Q: A tryptophan stands out from a helix in the site on our target, a DM2 domain-containing protein from a candidate division WOR-3 bacterium. The binder is a nanobody.

Target sequence: MPRGQALMNRTVKLTEAMQPVFGPGKTIKVRDINKKLWAYIKKHKLMSGEGPLMKRTIKLTPELQALMGKKVSVKVGEMMKLLWKYINANKLF

Starting nanobody: EVQLVESGGGTVQPGGSLRLSCEVSGTIVDYLNVGWDRQAPGKQRELVATIFAGGITIYADSVKGRFAISRDKDKNTVYLEMNNLKPEDTAVYYCDVEFLSARTLEFSNSWGQGTQVTVSS

Backbone model:
């Protein structure tokens, strides 16, 4: 088993707004949050730009705007922070 | 390439304090989930603390109230402050970072060599 398994097996509650990105269940494991987010980003071809990954831009679909705020786009680094801020603000962890 | 250098381990008496450091290069820690794991002799590796992107922290129950994880954005370094150390805290402590490959857009982990913490009278 990879390191960090106790944390990565813990669950986060899913709101209805999260389900288009993270799947139809009521919870998700910590390990799967980034995997599902980036699968969604790849599927919808939302990333653009060149250079350092964290400076590249993610176009926000209406589904992502429900989680991250009504902006046309955000940088990758900011997107990662906004997701965890949403999780914390809604006490999903 | 992502590299981690752990430091700050040593031998202390019960009730003592240590501060572990994890200096990260090749990425920006402020955007990452960074954790500390530990492994005592003959035991499985266990999670101690994590700091998530955006600053949320979590702790194993056995260390809550005694350990504090933090990061310094300017030094690209994550710290584990360990107070009121107990013999059961004796272990090799590892820093673990989850990072995203720009090429594959998949997450993977990198970890350091570990730093020994020994709590004995």
């Amino acid at each position: 088993m990879p390191r960090g398994q106790a944390l990565m097996n813990r669950t986060v509650k899913l709101t209805e707004a999260m389900q288009p990105v993270f799947g139809p269940g009521k919870t998700i494991k910590v390990r799967d949050i980034n995997k599902k987010l980036w699968a969604y980003i790849k599927k919808h071809k939302l990333m653009s730009g060149e250079g350092p990954l964290m400076k590249r831009t993610i176009k926000l679909t209406p589904e992502l705007q429900a989680l991250m705020g009504k902006k046309v786009s955000v940088k990758v680094g900011e997107m990662m922070k906004l997701l965890w801020k949403y999780i914390n603000a809604n006490k999903l962890f | 390439e992502v590299q981690l250098v752990e430091s700050g381990g040593g031998t202390v008496q019960p009730g003592g304090s240590l501060r572990l450091s994890c200096e990260v290069s090749g990425t920006i820690v402020d955007y990452l989930n960074v954790g500390w794991d530990r492994q005592a002799p003959g035991k499985q590796r266990e999670l101690v603390a994590t700091i998530f992107a955006g600053g949320i922290t979590i702790y194993a129950d056995s260390v809550k109230g005694r350990f504090a994880i933090s990061r310094d954005k300017d030094k690209n370094t994550v710290y584990l402050e360990m107070n009121n150390l107990k013999p059961e805290d004796t272990a090799v402590y590892y820093c673990d970072v989850e990072f995203l490959s720009a090429r594959t857009l998949e997450f993977s982990n990198s970890w350091g060599q570990g730093t020994q913490v020994t709590v004995s009278s």

How does the binder sit?

A: Every structure and outcome here is computed, with no experiment behind it. Numbering runs sequentially along each chain, without an antibody scheme. The binder's CDR3 lies against that tryptophan, target W38, while CDR1 reaches target K81 and CDR2 covers target W84 and F93.

Q: The first candidate is L100->S. In CDR3, binder L100 rests against target W38 and L53. What happens?

A: It ranks lower than the start, and no reliable pose emerges. A small, polar serine probably cannot cover these hydrophobic side chains.

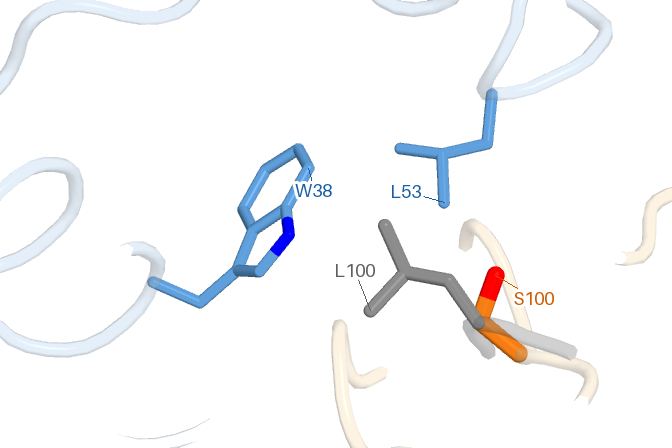
L100->S beside target W38 and L53, with the old side chain gray, the new one orange and target residues blue. These views use one predicted model apiece and draw its polar contacts as dashes; the text goes by what most predictions agree on, which may be fewer bonds.

Q: What about L100->V, against the same pair?

A: The ranking is essentially unchanged. Valine keeps both contacts, so a shorter hydrophobe seems sufficient. Binder E106 gains a salt bridge to target K42, while binder F107 leaves target M80.

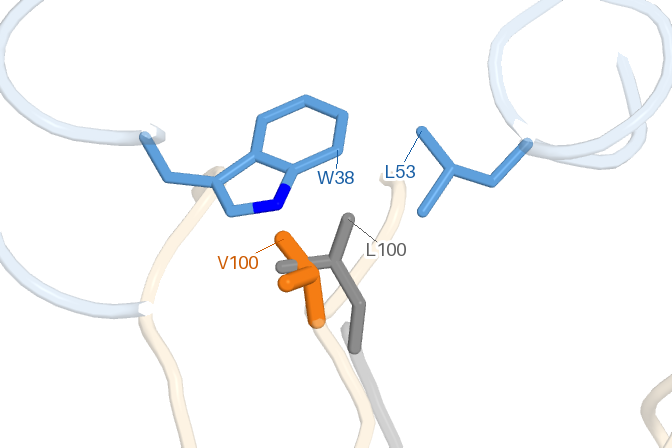
L100->V with target W38 and L53.

Q: Binder L105, also in CDR3, touches target W38, K42 and M47. How does L105->F fare?

A: It is predicted to diminish binding. The model cannot place the binder confidently, perhaps because a rigid ring fits poorly where leucine sits.

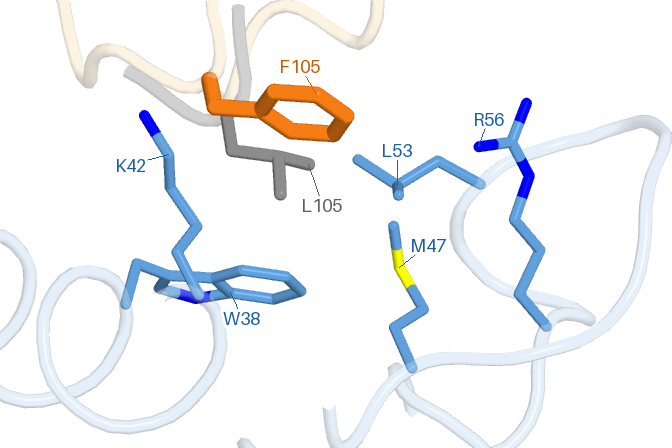
L105->F with target W38, K42, M47, L53 and R56.

Q: And L105->G, removing the side chain that makes those contacts?

A: This too is inferior by the score, with an uncertain pose. Glycine gives up the packing and may loosen the loop. With both a larger and a smaller residue failing, leucine's size and shape appear to matter.

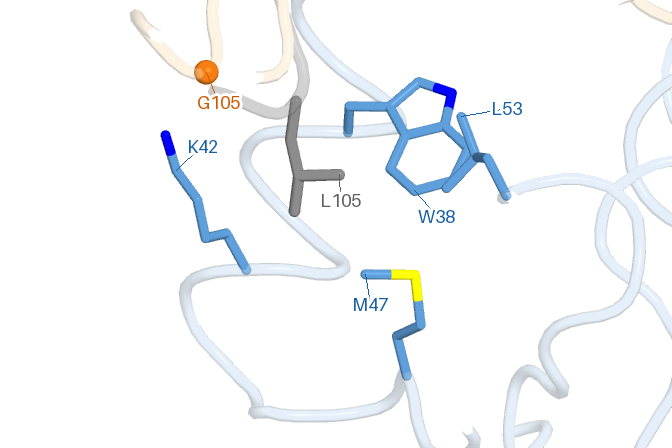
L105->G with target W38, K42, M47 and L53.

Q: Back at the leucine against target W38 and L53, what does L100->I do?

A: It ranks about level, so the start remains the current lead. Isoleucine holds both partners, and binder F107 trades target M80 for K35. Branching seems to matter little among these medium aliphatic residues.

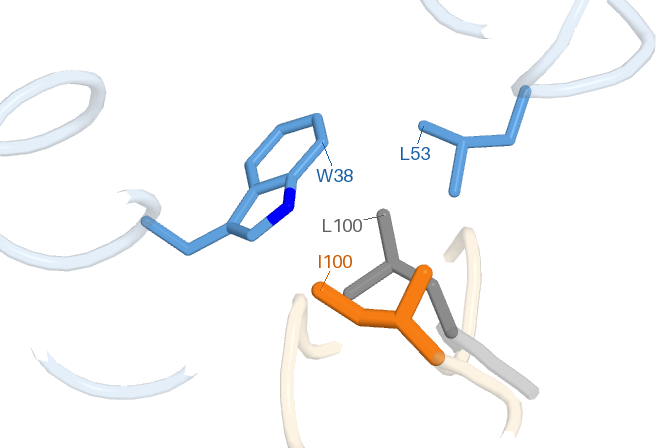
L100->I with target W38 and L53.

Q: Binder G35, in CDR1, has no stable contact with the target. What comes of G35->W?

A: The modelled interface improves greatly, and this becomes the current lead. The tryptophan lies against L7 and M8 in the target's N-terminal loop, probably burying hydrophobic surface that glycine leaves open. Binder L105 loses its packing against target K42.

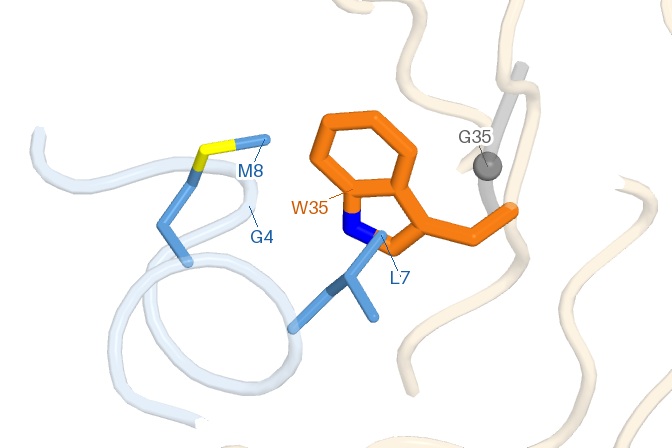
G35->W with target G4, L7 and M8.

Q: Consider F52->L with L100->A. Binder F52, in CDR2, touches target W84 and F93, and L100 touches target W38 and L53.

A: The pair is expected to reduce affinity. L52 keeps both aromatic partners, but A100 only grazes target L53, and binder L105 loses a backbone hydrogen bond to target K42. Reduced hydrophobic cover is a plausible cause, though neither mutation is isolated.

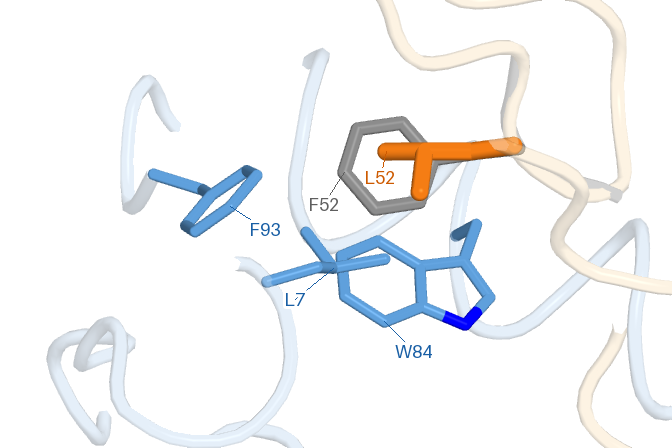
F52->L with target L7, W84 and F93.

Q: In CDR1, binder L32 just brushes target M54. How does L32->V compare?

A: It ranks higher and is carried forward. Valine makes no lasting target contact, so any benefit is probably indirect, perhaps through loop shape. Binder E106 gains a salt bridge to target K42, while binder L105 loses its backbone hydrogen bond to that lysine.

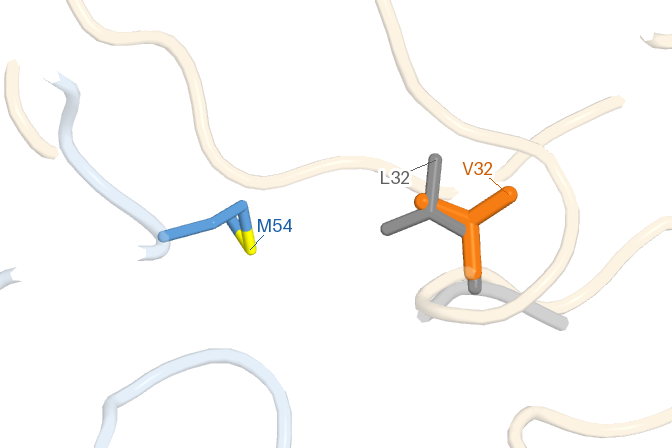
L32->V with target M54.

Q: What about L100->W with S110->Y? Binder L100 now touches target W38, L53 and M54, while S110 in CDR3 has no regular partner.

A: The modelled interface deteriorates sharply, leaving no trustworthy pose. Tryptophan may overfill a space that suits leucine, valine and isoleucine, but the tyrosine could also contribute.

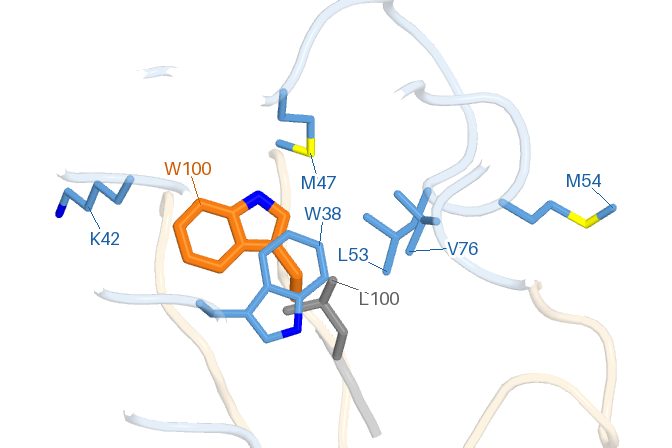
L100->W with target W38, K42, M47, L53, M54 and V76.

Q: Binder T50, in CDR2, sits against target L7. What does T50->Q bring?

A: It ranks far lower. Glutamine only skims target L7 and M8, and binder D30 loses its salt bridge to target K81. Binder I56 picks up target W84, and L105 regains its hydrogen bond to target K42. A longer polar side chain likely suits this greasy patch less well than compact threonine.

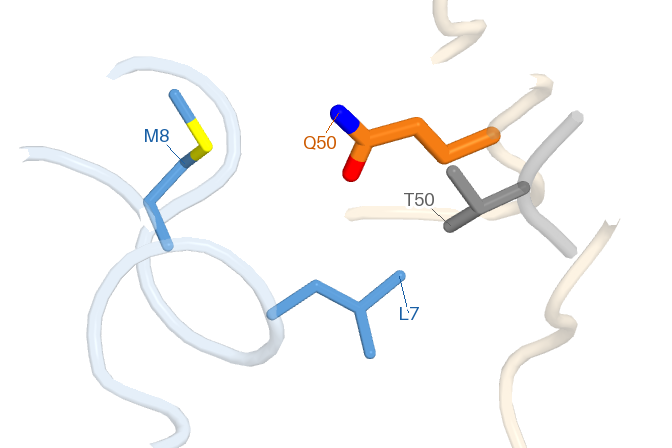
T50->Q with target L7 and M8.

Q: Binder D96, in CDR3, forms a salt bridge with target R3. And with D96->S?

A: Predicted binding holds steady, and the current lead stays. Serine loses the bridge, but binder R45 also ceases to sit near the like-charged target R3. The two effects may cancel.

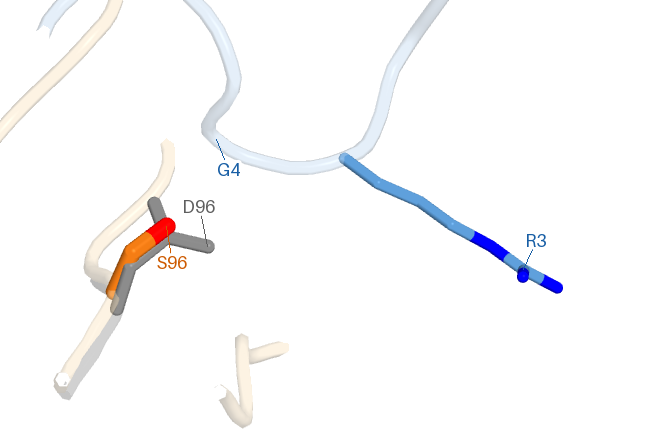
D96->S with target R3 and G4.

Q: In CDR2, binder I58 touches target F93, while Y59 makes no consistent contact. How do I58->L and Y59->H do together?

A: They are superior by the score, and both join the current lead. L58 still meets target F93, H59 stays out of contact, and binder F107 gains target K35. The contacts do not clearly explain the gain or assign it to either mutation.

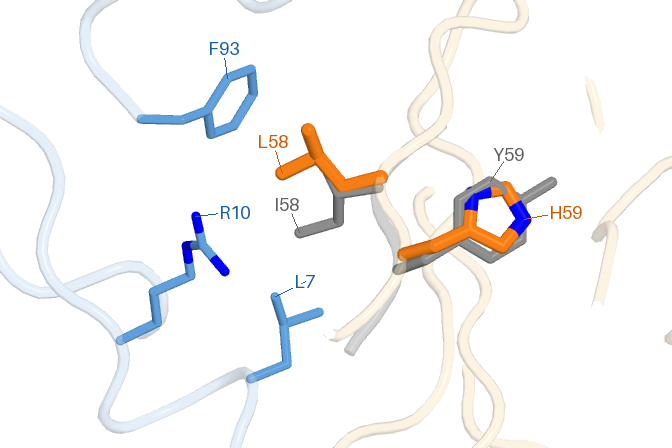
I58->L and Y59->H with target L7, R10 and F93.

Q: Take D30->S with N33->H, both in CDR1. Binder D30 packs and forms a salt bridge with target K81, and N33 touches target W84.

A: A large drop in affinity is predicted. H33 keeps target W84, but S30 scarcely reaches K81. Binder I56 and L58 gain contacts, while W35 loses target L7, L47 loses target A6 and E98 loses packing on target N34. The missing charge pair is a reasonable suspect, though histidine may share the blame.

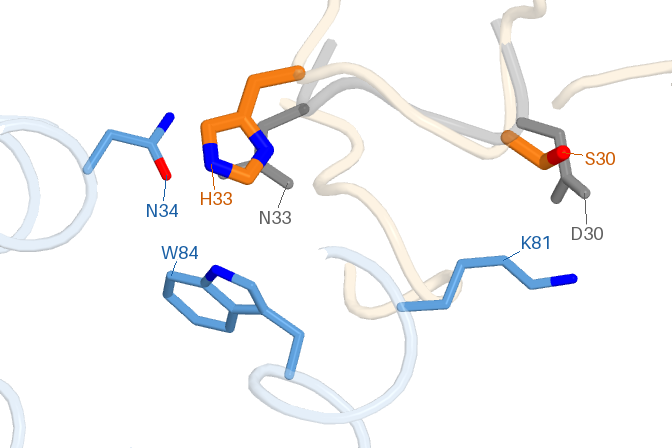
N33->H and D30->S with target N34, K81 and W84.

Q: What of E98->L with F107->P in CDR3? Binder E98 touches and hydrogen-bonds to target N34, and F107 spans target N34, K35, W38 and M80.

A: This candidate is far inferior by the score. L98 touches target N34 but cannot make the hydrogen bond, and P107 retains only N34 and K35. Binder L105 also loses its backbone hydrogen bond to target W38. Lost polar pairing, lost aromatic cover and a constrained loop could each contribute.

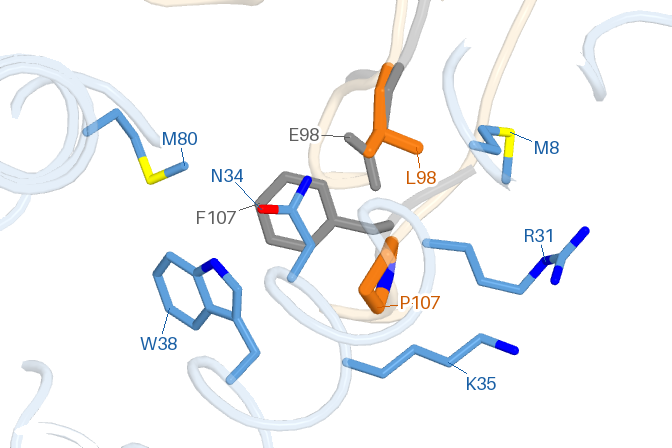
F107->P and E98->L with target M8, R31, N34, K35, W38 and M80.

Q: Binder N109, in CDR3, makes glancing contact with target M8. What does N109->H change?

A: The ranking hardly moves, and the mutation is not kept. Histidine finds no steady partner, suggesting that this position contributes little directly.

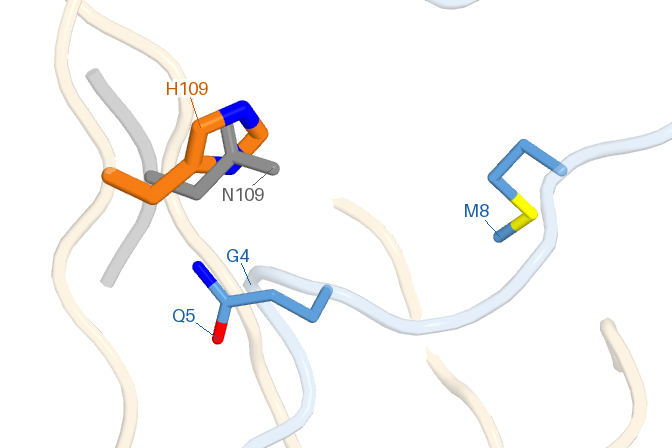
N109->H with target G4, Q5 and M8.

Q: Binder N33 rests on target W84, and F52 on target W84 and F93. How about N33->P with F52->Y?

A: The pair ranks much lower, and the pose becomes unreliable. Proline may distort CDR1, or tyrosine may push a hydroxyl into an aromatic patch. These effects cannot be separated.

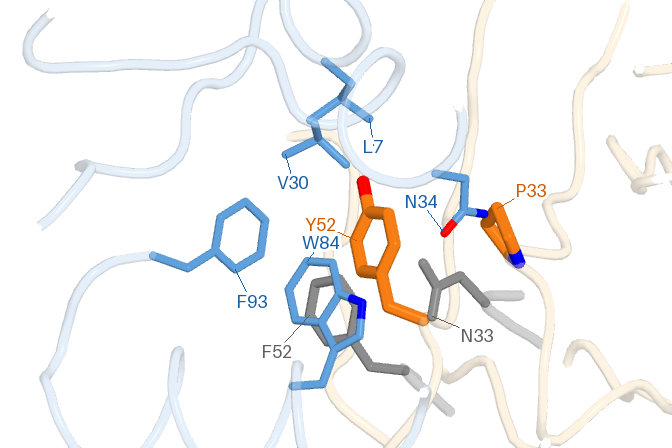
F52->Y and N33->P with target L7, V30, N34, W84 and F93.

Q: Suppose N109->H comes with I28->N. Binder N109 grazes target M8, and I28 in CDR1 has no stable target contact.

A: The combination is predicted to boost binding and becomes the current lead. Neither new residue holds a target contact. Binder W35 moves from target L7 to V30, F52 also gains V30, I56 gains target W84, and L47 leaves target A6 and L7. Since N109->H alone is neutral, I28->N probably matters, alone or with it, perhaps by reshaping CDR1.

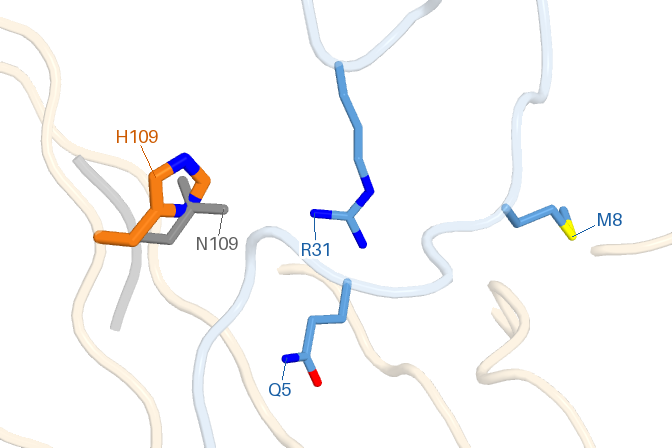
N109->H with target Q5, M8 and R31.

Q: Binder D96 now forms a salt bridge with target R31, and E106 with target K42. What follows from D96->F with E106->S?

A: The modelled interface deteriorates, so the current lead stands. The pose shifts, F96 has no steady partner, and S106 only brushes target W38. Binder W35 and F52 lose target V30 and A53 loses target K81, although L47 and L105 regain contacts. Losing both bridges may be responsible, but D96->S is tolerated in an earlier lead, so the aspartate cannot be called essential.

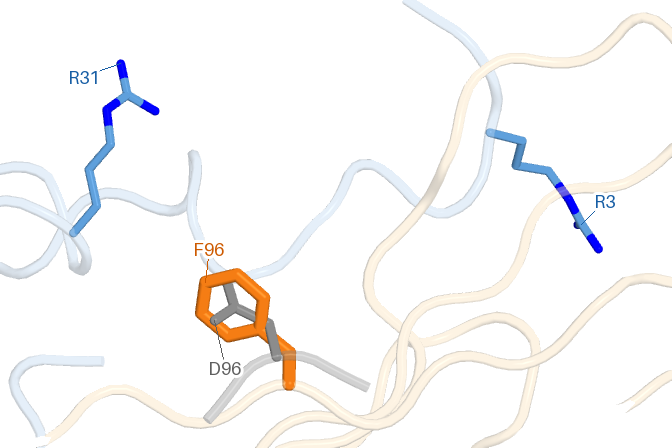
D96->F with target R3 and R31.

Q: Which design is best overall?

A: The one carrying I28->N, L32->V, G35->W, I58->L, Y59->H and N109->H. It ranks far higher than the start, with a confidently predicted interface.

Final nanobody: EVQLVESGGGTVQPGGSLRLSCEVSGTNVDYVNVWWDRQAPGKQRELVATIFAGGITLHADSVKGRFAISRDKDKNTVYLEMNNLKPEDTAVYYCDVEFLSARTLEFSHSWGQGTQVTVSS

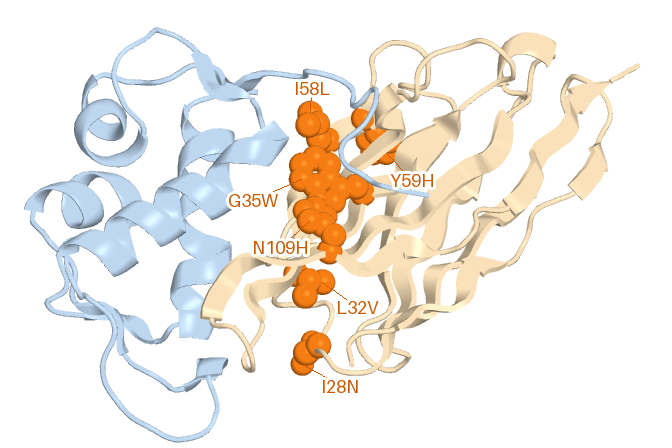
The final complex, with the target pale blue, the binder pale orange and side chains that differ from the start as orange spheres.

Q: What does this target want from a binder?

A: The predictions favor hydrophobic cover of the right size. Around target W38, L53, M47 and M80, that means a medium aliphatic residue at binder 100, leucine at 105 and, less certainly, phenylalanine at 107. Tryptophan at binder 35 gives the clearest gain and ends up against target V30 and R31. Binder F52, I56 and L58 cover the target's W84 and F93 patch, with compact threonine preferred over glutamine at 50.

Around this core, the models pair acidic residues with the target's positive charges: binder D30 with K81, E106 with K42, and D37 and D96 with R31. Binder E98 hydrogen-bonds to target N34. Their individual importance is unresolved, and residues without direct contacts can matter too.

The predictions disfavor serine at binder 100, glycine or phenylalanine at 105, and glutamine at 50. Alanine or tryptophan at 100, proline at 33 or 107, and loss of the charge at 30 also warrant caution, though each appears only alongside another mutation.